Designing a minibinder against ribosome-binding factor A

The target was ribosome-binding factor A from Mycoplasmatota, a bacterial protein that helps the small ribosomal subunit mature.

Its sequence, possibly a single domain of the protein, was: MPSIQHKRKEAAYLRAVSNIVLEEITNANVSLPTVTDAKLSNDGSHLNVYVTFSKNKEKSLEALIGTEGFVRSRLATIKVQRIVPAVHFKIDESADKGQRINNILEEIKNERKS

The starting binder, a helical design of 94 residues, was: SERRREIAIAILKIAAHSPDPELQALAREYFERDPENPHLRDLLPLHQRRAEKHPSPVPEEMREILRAFIAAIDPDKDPERKANLERILAAAEQ

Structure prediction before any mutation:
């Protein structure tokens, strides 16, 4: 179970990366990203950042991955922990649009059986 | 729950497109009543600021997702949340 301090670091990184991505990444190939979660490795050296996009998820992710170094350099300016984690952008597959409508309809059917 | 998380994410995305004051107020109201997703609630001001700086139409695809979530809410179990989301959808369609 992650410690309270570990969870506080993850929340701080979630807000920081969200701000950087929304305010400072204006590449036309990145369709409006929404950061949905941030997971910090136990030793604090890696930050997995889960994102969704408005459209063109593969092109948007490729472009956003190209910004990982910039994002890391921006994280270095805030005081969350002593080391600056490497940033890894990943798709939040559970929030992905195309499959969700069908899954929602299936969940309605399952919820009503109880 | 996962469903509440998915709805919260959809609201964040919608709030990042439209600076409409009614939509923005309704989004705040939604998160004030959602105790399950405080980290996503904390992101709402960032998304609202993006909509103010770079307004854009709410994509039809996002409106379709929200409509599906609304249809999934049992009106006898959670009528206030269903009504709140219906108002958000109506504001997003303007």

The site spanned a target helix carrying L14, R15, L22 and E23, the loop residue L32, strands bearing T34, T36 and T52, and a helical region that included S94, R100, I104 and E107. The binder met these with its first, third and fourth helices. All structures and outcomes here were predicted from modeled interfaces, and none was measured.

Each round applied several changes to the incumbent, the best design up to that point. Changes always refer to the binder, and target residues are identified as such.

Round 1 made R5H, E6Q, I9R and A68W, and scoring placed the variant far below the incumbent. R5 and E6 had formed salt bridges with target D92 and R100, respectively. I9 had rested against target T36 and A95, and A68 against target I104. The variant could not be placed reliably on the target. Lost charge pairs and crowding by larger side chains were both plausible causes.

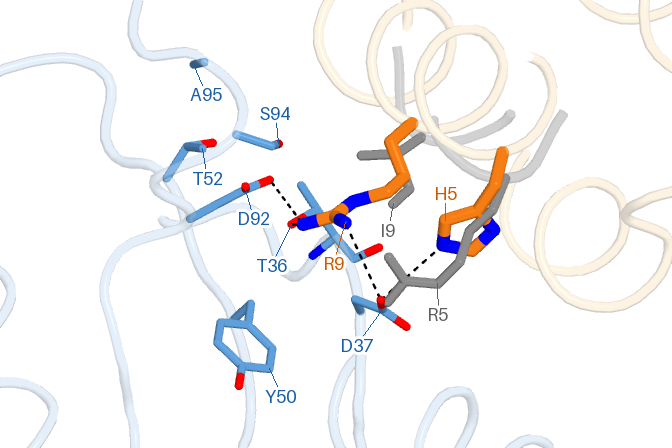
I9R and R5H near target T36, D92, S94 and A95, with old side chains gray, new ones orange and target residues blue. The close-ups each come from a single predicted structure, whose polar contacts are dashed; the discussion ignores those that don't recur across predictions.

Round 2 brought E6L, H47D, R50Y and A72S, which were expected to weaken the complex greatly. H47 and R50 had both covered target L22, with R50 also hydrogen bonding to its backbone and reaching target L32. No dependable binding arrangement emerged. An aspartate beside a leucine may have been costly, since a carboxylate gives up water reluctantly, but the E6 salt bridge was also removed.

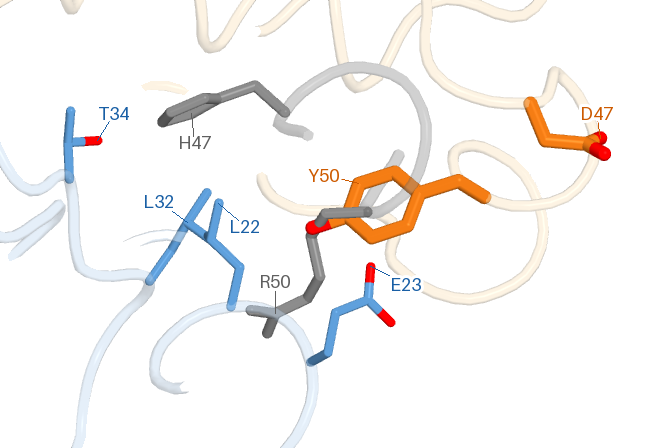
R50Y and H47D, overlaid on the earlier design's pose, near target L22, E23 and L32.

In round 3, the variant with L12A, L43A, R50A and E61Q performed far worse than the incumbent in the prediction. L12 had lain against target T34, L43 against target L14 and R15, and R50 across target L22 and L32, while E61 only grazed target S54. Trimming long side chains to alanine probably removed too much packing surface, and the binder's position became uncertain.

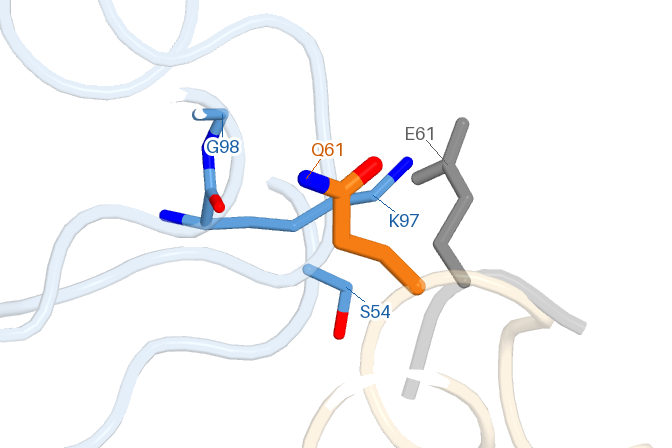
E61Q, superimposed on the earlier design's pose, with target S54, K97 and G98.

Round 4 combined R5Y, L46S and E61R, and the prediction was that, if tested, they would come out far behind the incumbent. Tyrosine could not supply the charge that R5 had offered target D92, and serine had much less surface than L46 to lay against target S18 and N19. Either loss could have mattered, though there was no trustworthy model of the new contacts.

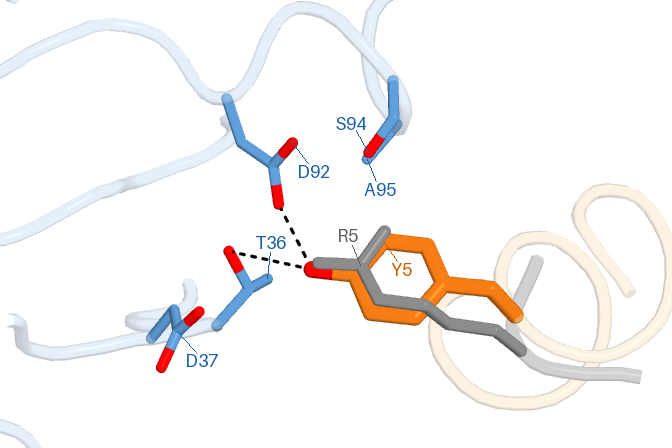
R5Y beside target D37, D92 and S94.

Relative to the incumbent, K13R, L46F and H47F in round 5 made the predicted interaction far weaker. K13 had packed against target T34 and T52 and hydrogen bonded to the latter. L46 and H47 had sat along the target helix at S18, N19 and L22. Adjacent phenylalanines may have fitted poorly there, but the modeled complex was too uncertain to show it.

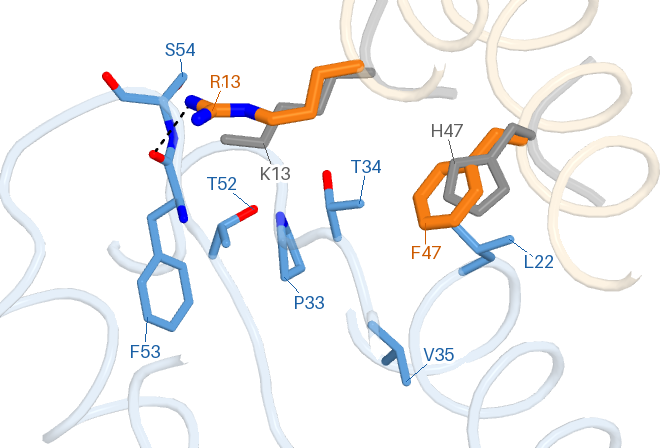
K13R and H47F with target L22, T34 and T52.

Swapped into the incumbent in round 6, R3T, L46T, H47T and R50W severely impaired predicted binding. R3 had paired with target E107 and E111, a role that a short, neutral threonine could not fill. The other changes rebuilt the face of helix 3 near target L22, where beta-branched threonines may also have destabilized the binder's helix. No convincing placement was found.

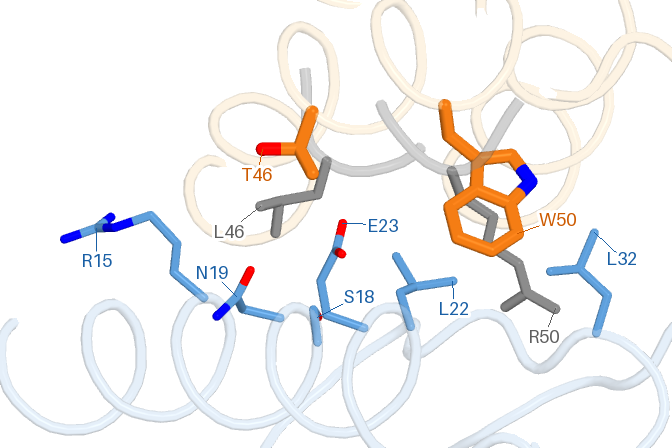
R50W and L46T, laid over the earlier design's pose, near target S18, N19, L22 and L32.

Scoring of R3L, R5M, A16D and A71T in round 7 placed the variant far below the incumbent. Both arginines had faced acidic target residues, and their replacements were uncharged. A16D put a charge where alanine had touched target L32, while A71 had only brushed target I108. Mismatched chemistry along helix 1 was a likely cause, although the new interface remained unresolved.

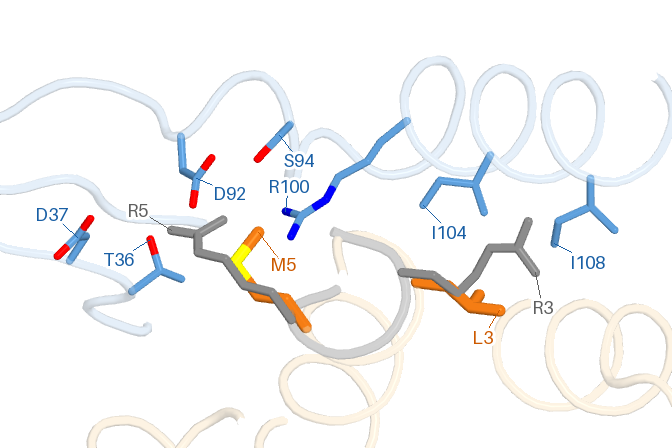
R3L and R5M near target D92, S94, R100 and I104.

Round 8 introduced R5H, K13M, L40D and H47M, which were expected to weaken the complex sharply. Histidine, shorter and mostly neutral, seemed a poor substitute for R5 beside target D92. Methionine lacked the amine that K13 could offer target T52, and aspartate replaced a leucine that had leaned on target T36. With no reliable pose, these costs could not be told apart.

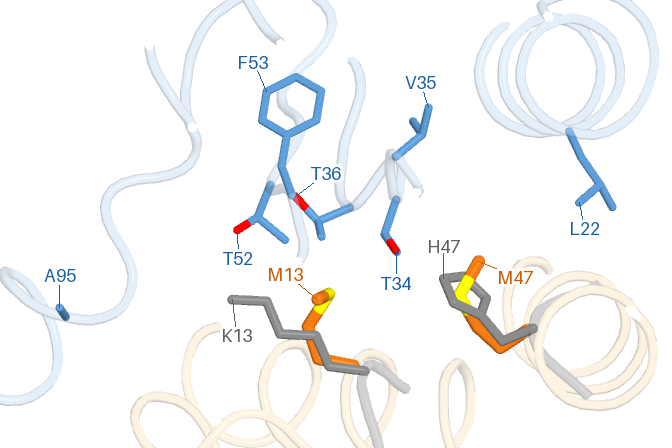
K13M and H47M alongside target L22, T34 and T52.

In round 9, the variant carrying R4D, E6Q, K13Q and H39A performed far better than the incumbent in the prediction. Q6 gave up the salt bridge to target R100, but hydrogen bonded to target S94, packed against target A95 and G98, and made a backbone hydrogen bond with target Q99. Q13 kept target T34 and let go of target T52, while H17 lost its packing against target L32.

Position 4 had no persistent contact before or after, and position 39 stayed at the fringe near target L14. The new contacts of Q6 offered one explanation, but no change was isolated, and E6Q had also been part of the unsuccessful round 1. All four changes were carried forward in the new incumbent.

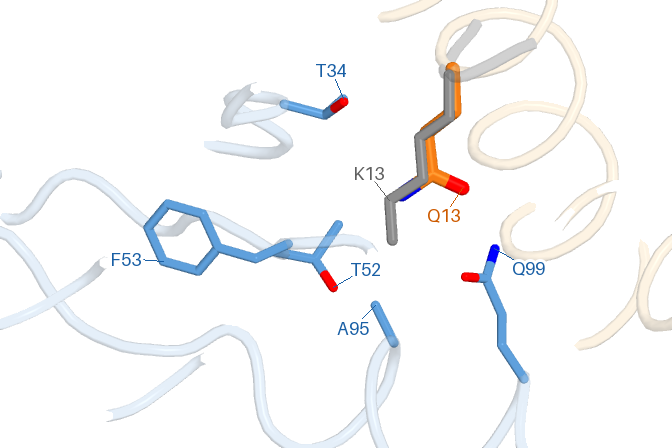
K13Q with target T34, T52, A95 and Q99.

Round 10 tried R3N, L40N, E64Y and A71L, a set predicted to finish far behind the incumbent if tested. N3 lost the salt bridges to target E107 and E111, N40 and L71 made no lasting contact, and A72 came away from target I108. Y64 gained packing against target I101, D42 paired with target R15, and H17 returned to target L32, but these additions apparently did not offset the losses.

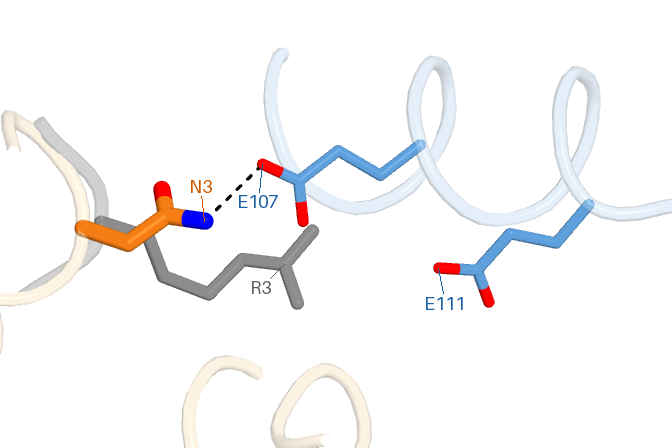
R3N opposite target E107 and E111.

Relative to the incumbent, L40V, L43D and R50I in round 11 made the modeled interaction much weaker. Aspartate might have seemed a good partner for target R15, but L43 had packed against both that residue and target L14, which suggested a need for nonpolar surface. Isoleucine also lacked the reach of R50 across target L22 and L32. The variant had no well-defined docking position.

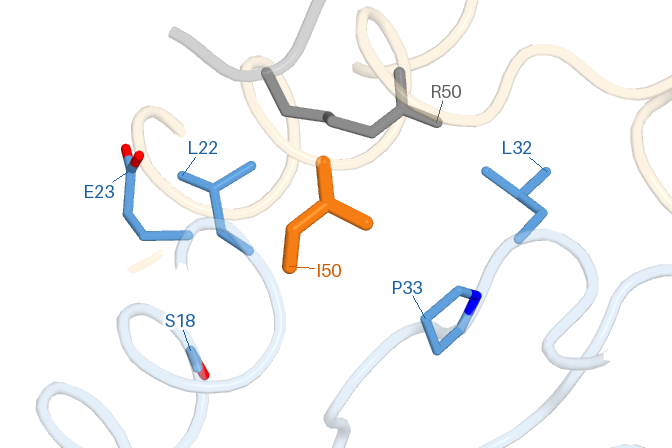
R50I near target L22, E23 and L32.

Swapped into the incumbent in round 12, M62D, E64A and I65E boosted predicted binding. These changes all lay on helix 4. M62 had only skimmed target S54, whereas D62 hydrogen bonded to it and formed a salt bridge with target K97. I65 had rested on target Q99, whereas E65 paired with target K97 and R100 and packed against target K97 and I101. A64 gave up a marginal touch on target I101.

Nearby, Q13 gained a hydrogen bond to target K97, and Q6 settled against target R100. Acidic side chains appeared to suit this basic patch, though their separate contributions were unknown. The variant became the incumbent, keeping all three changes.

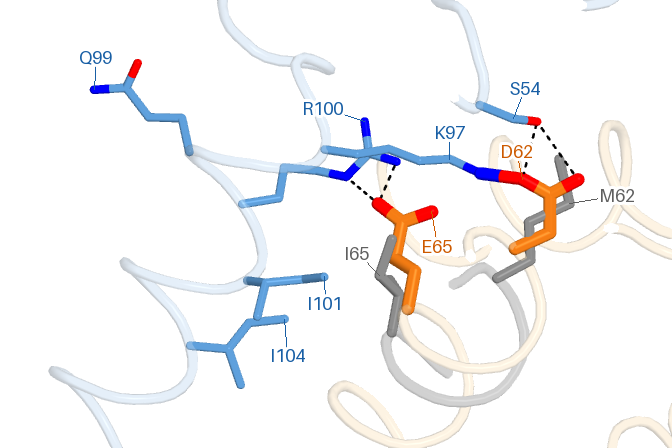
I65E and M62D with target S54, K97, R100 and I101.

Scoring of E2H, Q6T and E65D in round 13 placed the variant about level with the incumbent. The shorter D65 kept both salt bridges but lost target I101, and D62 lost its pairing with target K97. T6 still lay against target R100 without the glutamine's hydrogen bonds, while H2 gained hydrogen bonds with target N103 and E107. Gains and losses seemed to cancel, and the incumbent stayed.

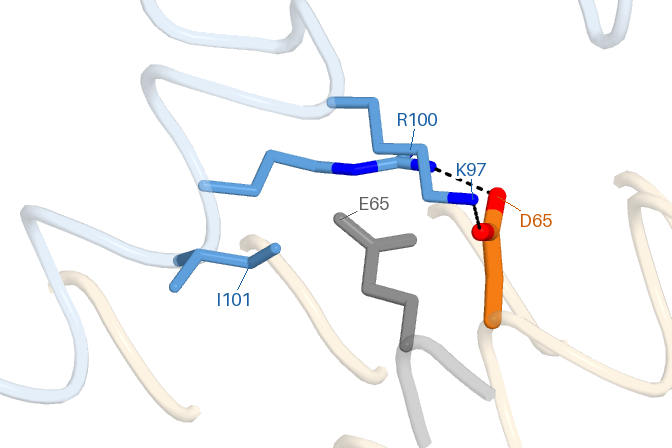
E65D beside target K97, R100 and I101.

Round 14 made E2T, L43K, P59G and F69L, which were expected to weaken the complex greatly. K43 left target L14 and R15 for target S18 and the backbone of target V35. G59 lost the proline's contact with target S54, and L69 only grazed target I104, where phenylalanine had packed. The binder shifted, and R5 and Q6 lost hydrogen bonds to target S94 and R100, respectively. The original nonpolar contacts may have helped hold it in register.

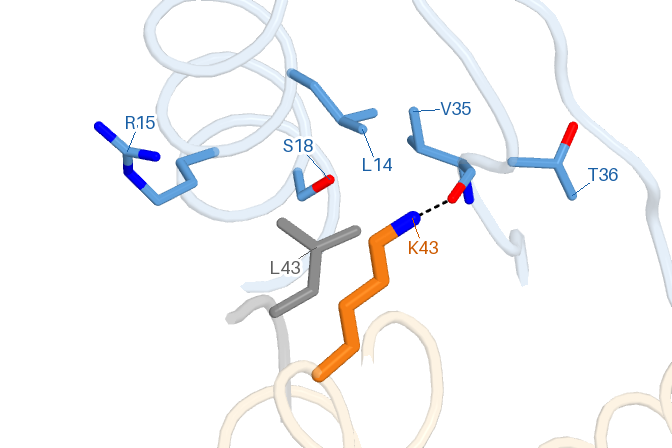
L43K among target L14, R15, S18 and V35.

In round 15, the variant with L43Y, D62E, D74E and K77G fared far worse than the incumbent in the prediction. Tyrosine may have been too bulky for the leucine's place against target L14 and R15. E62 kept its charge, but its extra length could have disturbed the contacts with target S54 and K97. Loop residues D74 and K77 had not engaged the target steadily, and the variant gave no credible pose.

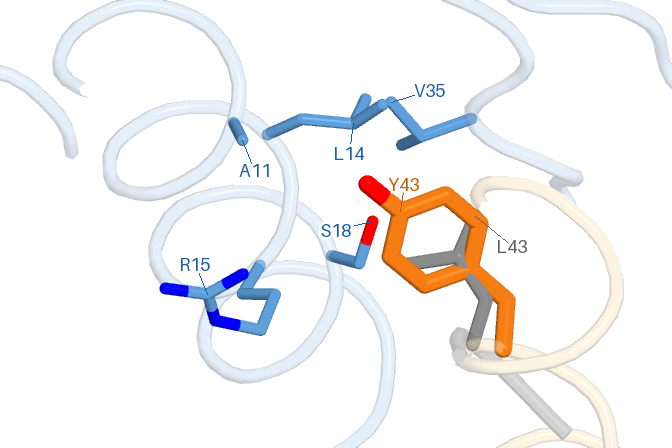
L43Y with target A11, L14, R15 and S18.

Round 16 joined L43Y to R50M and E61N, and this set was predicted to trail the incumbent by a wide margin if tested. R50 had covered target L22 and L32, and E61 had lain against target S54 and K55. The binder again could not be positioned with confidence. Suspicion of tyrosine at position 43 grew, although it was never tried alone.

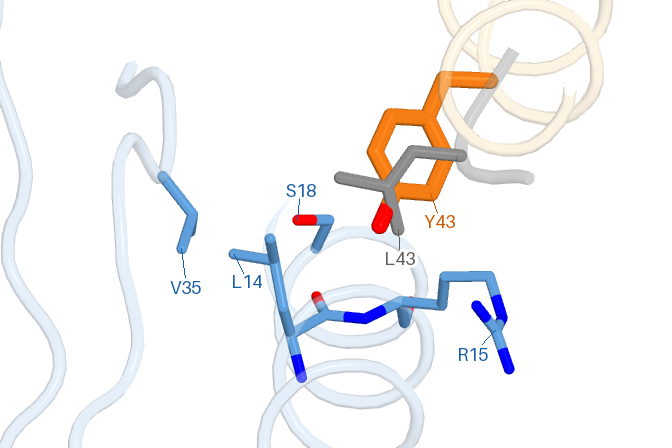
L43Y near target L14, R15, S18 and V35.

Relative to the incumbent, R3K, Q6E and A68L in round 17 made the predicted interaction neither appreciably stronger nor weaker. K3 preserved the salt bridge to target E107, suggesting that either basic residue could serve. L68 extended the alanine's packing from target I104 to target I101 and L105. Meanwhile E6 lost the glutamine's hydrogen bonds, and E65 came off target I101. The changes were not kept.

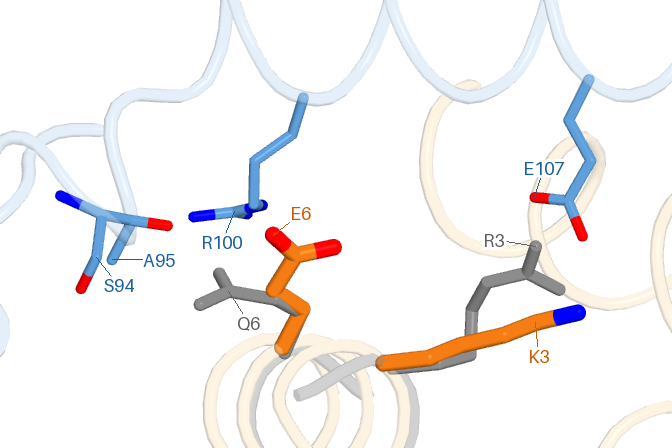
Q6E and R3K with target S94, R100 and E107.

Swapped into the incumbent in round 18, Q6E, Q13K and H17Y left predicted binding about the same. E6 regained its salt bridge with target R100, and Y17 packed against target L32. K13, however, placed a positive charge near target K97, where glutamine had made a hydrogen bond. Two changes from round 9 were thus reversed at no clear cost. Y17 may have compensated, but the contacts left that earlier gain partly unexplained. The incumbent was retained.

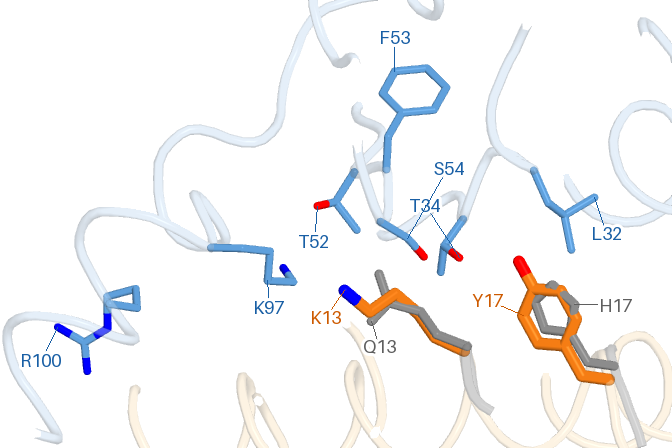
Q13K and H17Y near target L32, T34 and K97.

The best design overall came from round 12 and carried R4D, E6Q, K13Q, H39A, M62D, E64A and I65E. It ranked far above the start, with a confidently predicted interface.

Its sequence was: SERDRQIAIAILQIAAHSPDPELQALAREYFERDPENPALRDLLPLHQRRAEKHPSPVPEEDRAELRAFIAAIDPDKDPERKANLERILAAAEQ

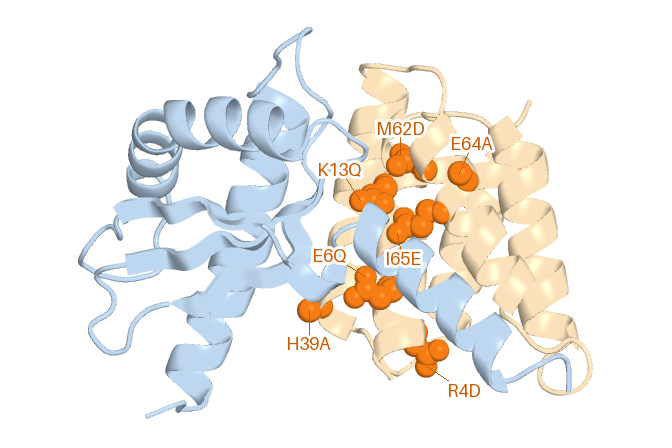
The whole final complex, with the target pale blue, the binder pale orange and side chains that differ from the start as orange spheres.

Taken together, the predictions favored a binder that preserved the packing of helix 3. That meant leucines at 40, 43 and 46 against target T36, L14, R15, S18 and N19, with H47 on target L22 and R50 spanning target L22 and L32. On helix 4, nonpolar A68, F69 and A72 covered target I104 and I108, with room for leucine at 68.

Around that packing, the predictions favored complementary charges: a basic residue at 3 for target E107, R5 for target D92, R49 and K53 for target E23, and acids at 62 and 65 for the target's K97 and R100 patch. Positions 6 and 13 accepted more than one polar side chain. Every variant that replaced R5, L40, L43, L46, H47 or R50, or removed the charge at 3, fared far worse. Although those changes always came with others, the predictions favored avoiding them, particularly a small, charged or aromatic substitute for L43.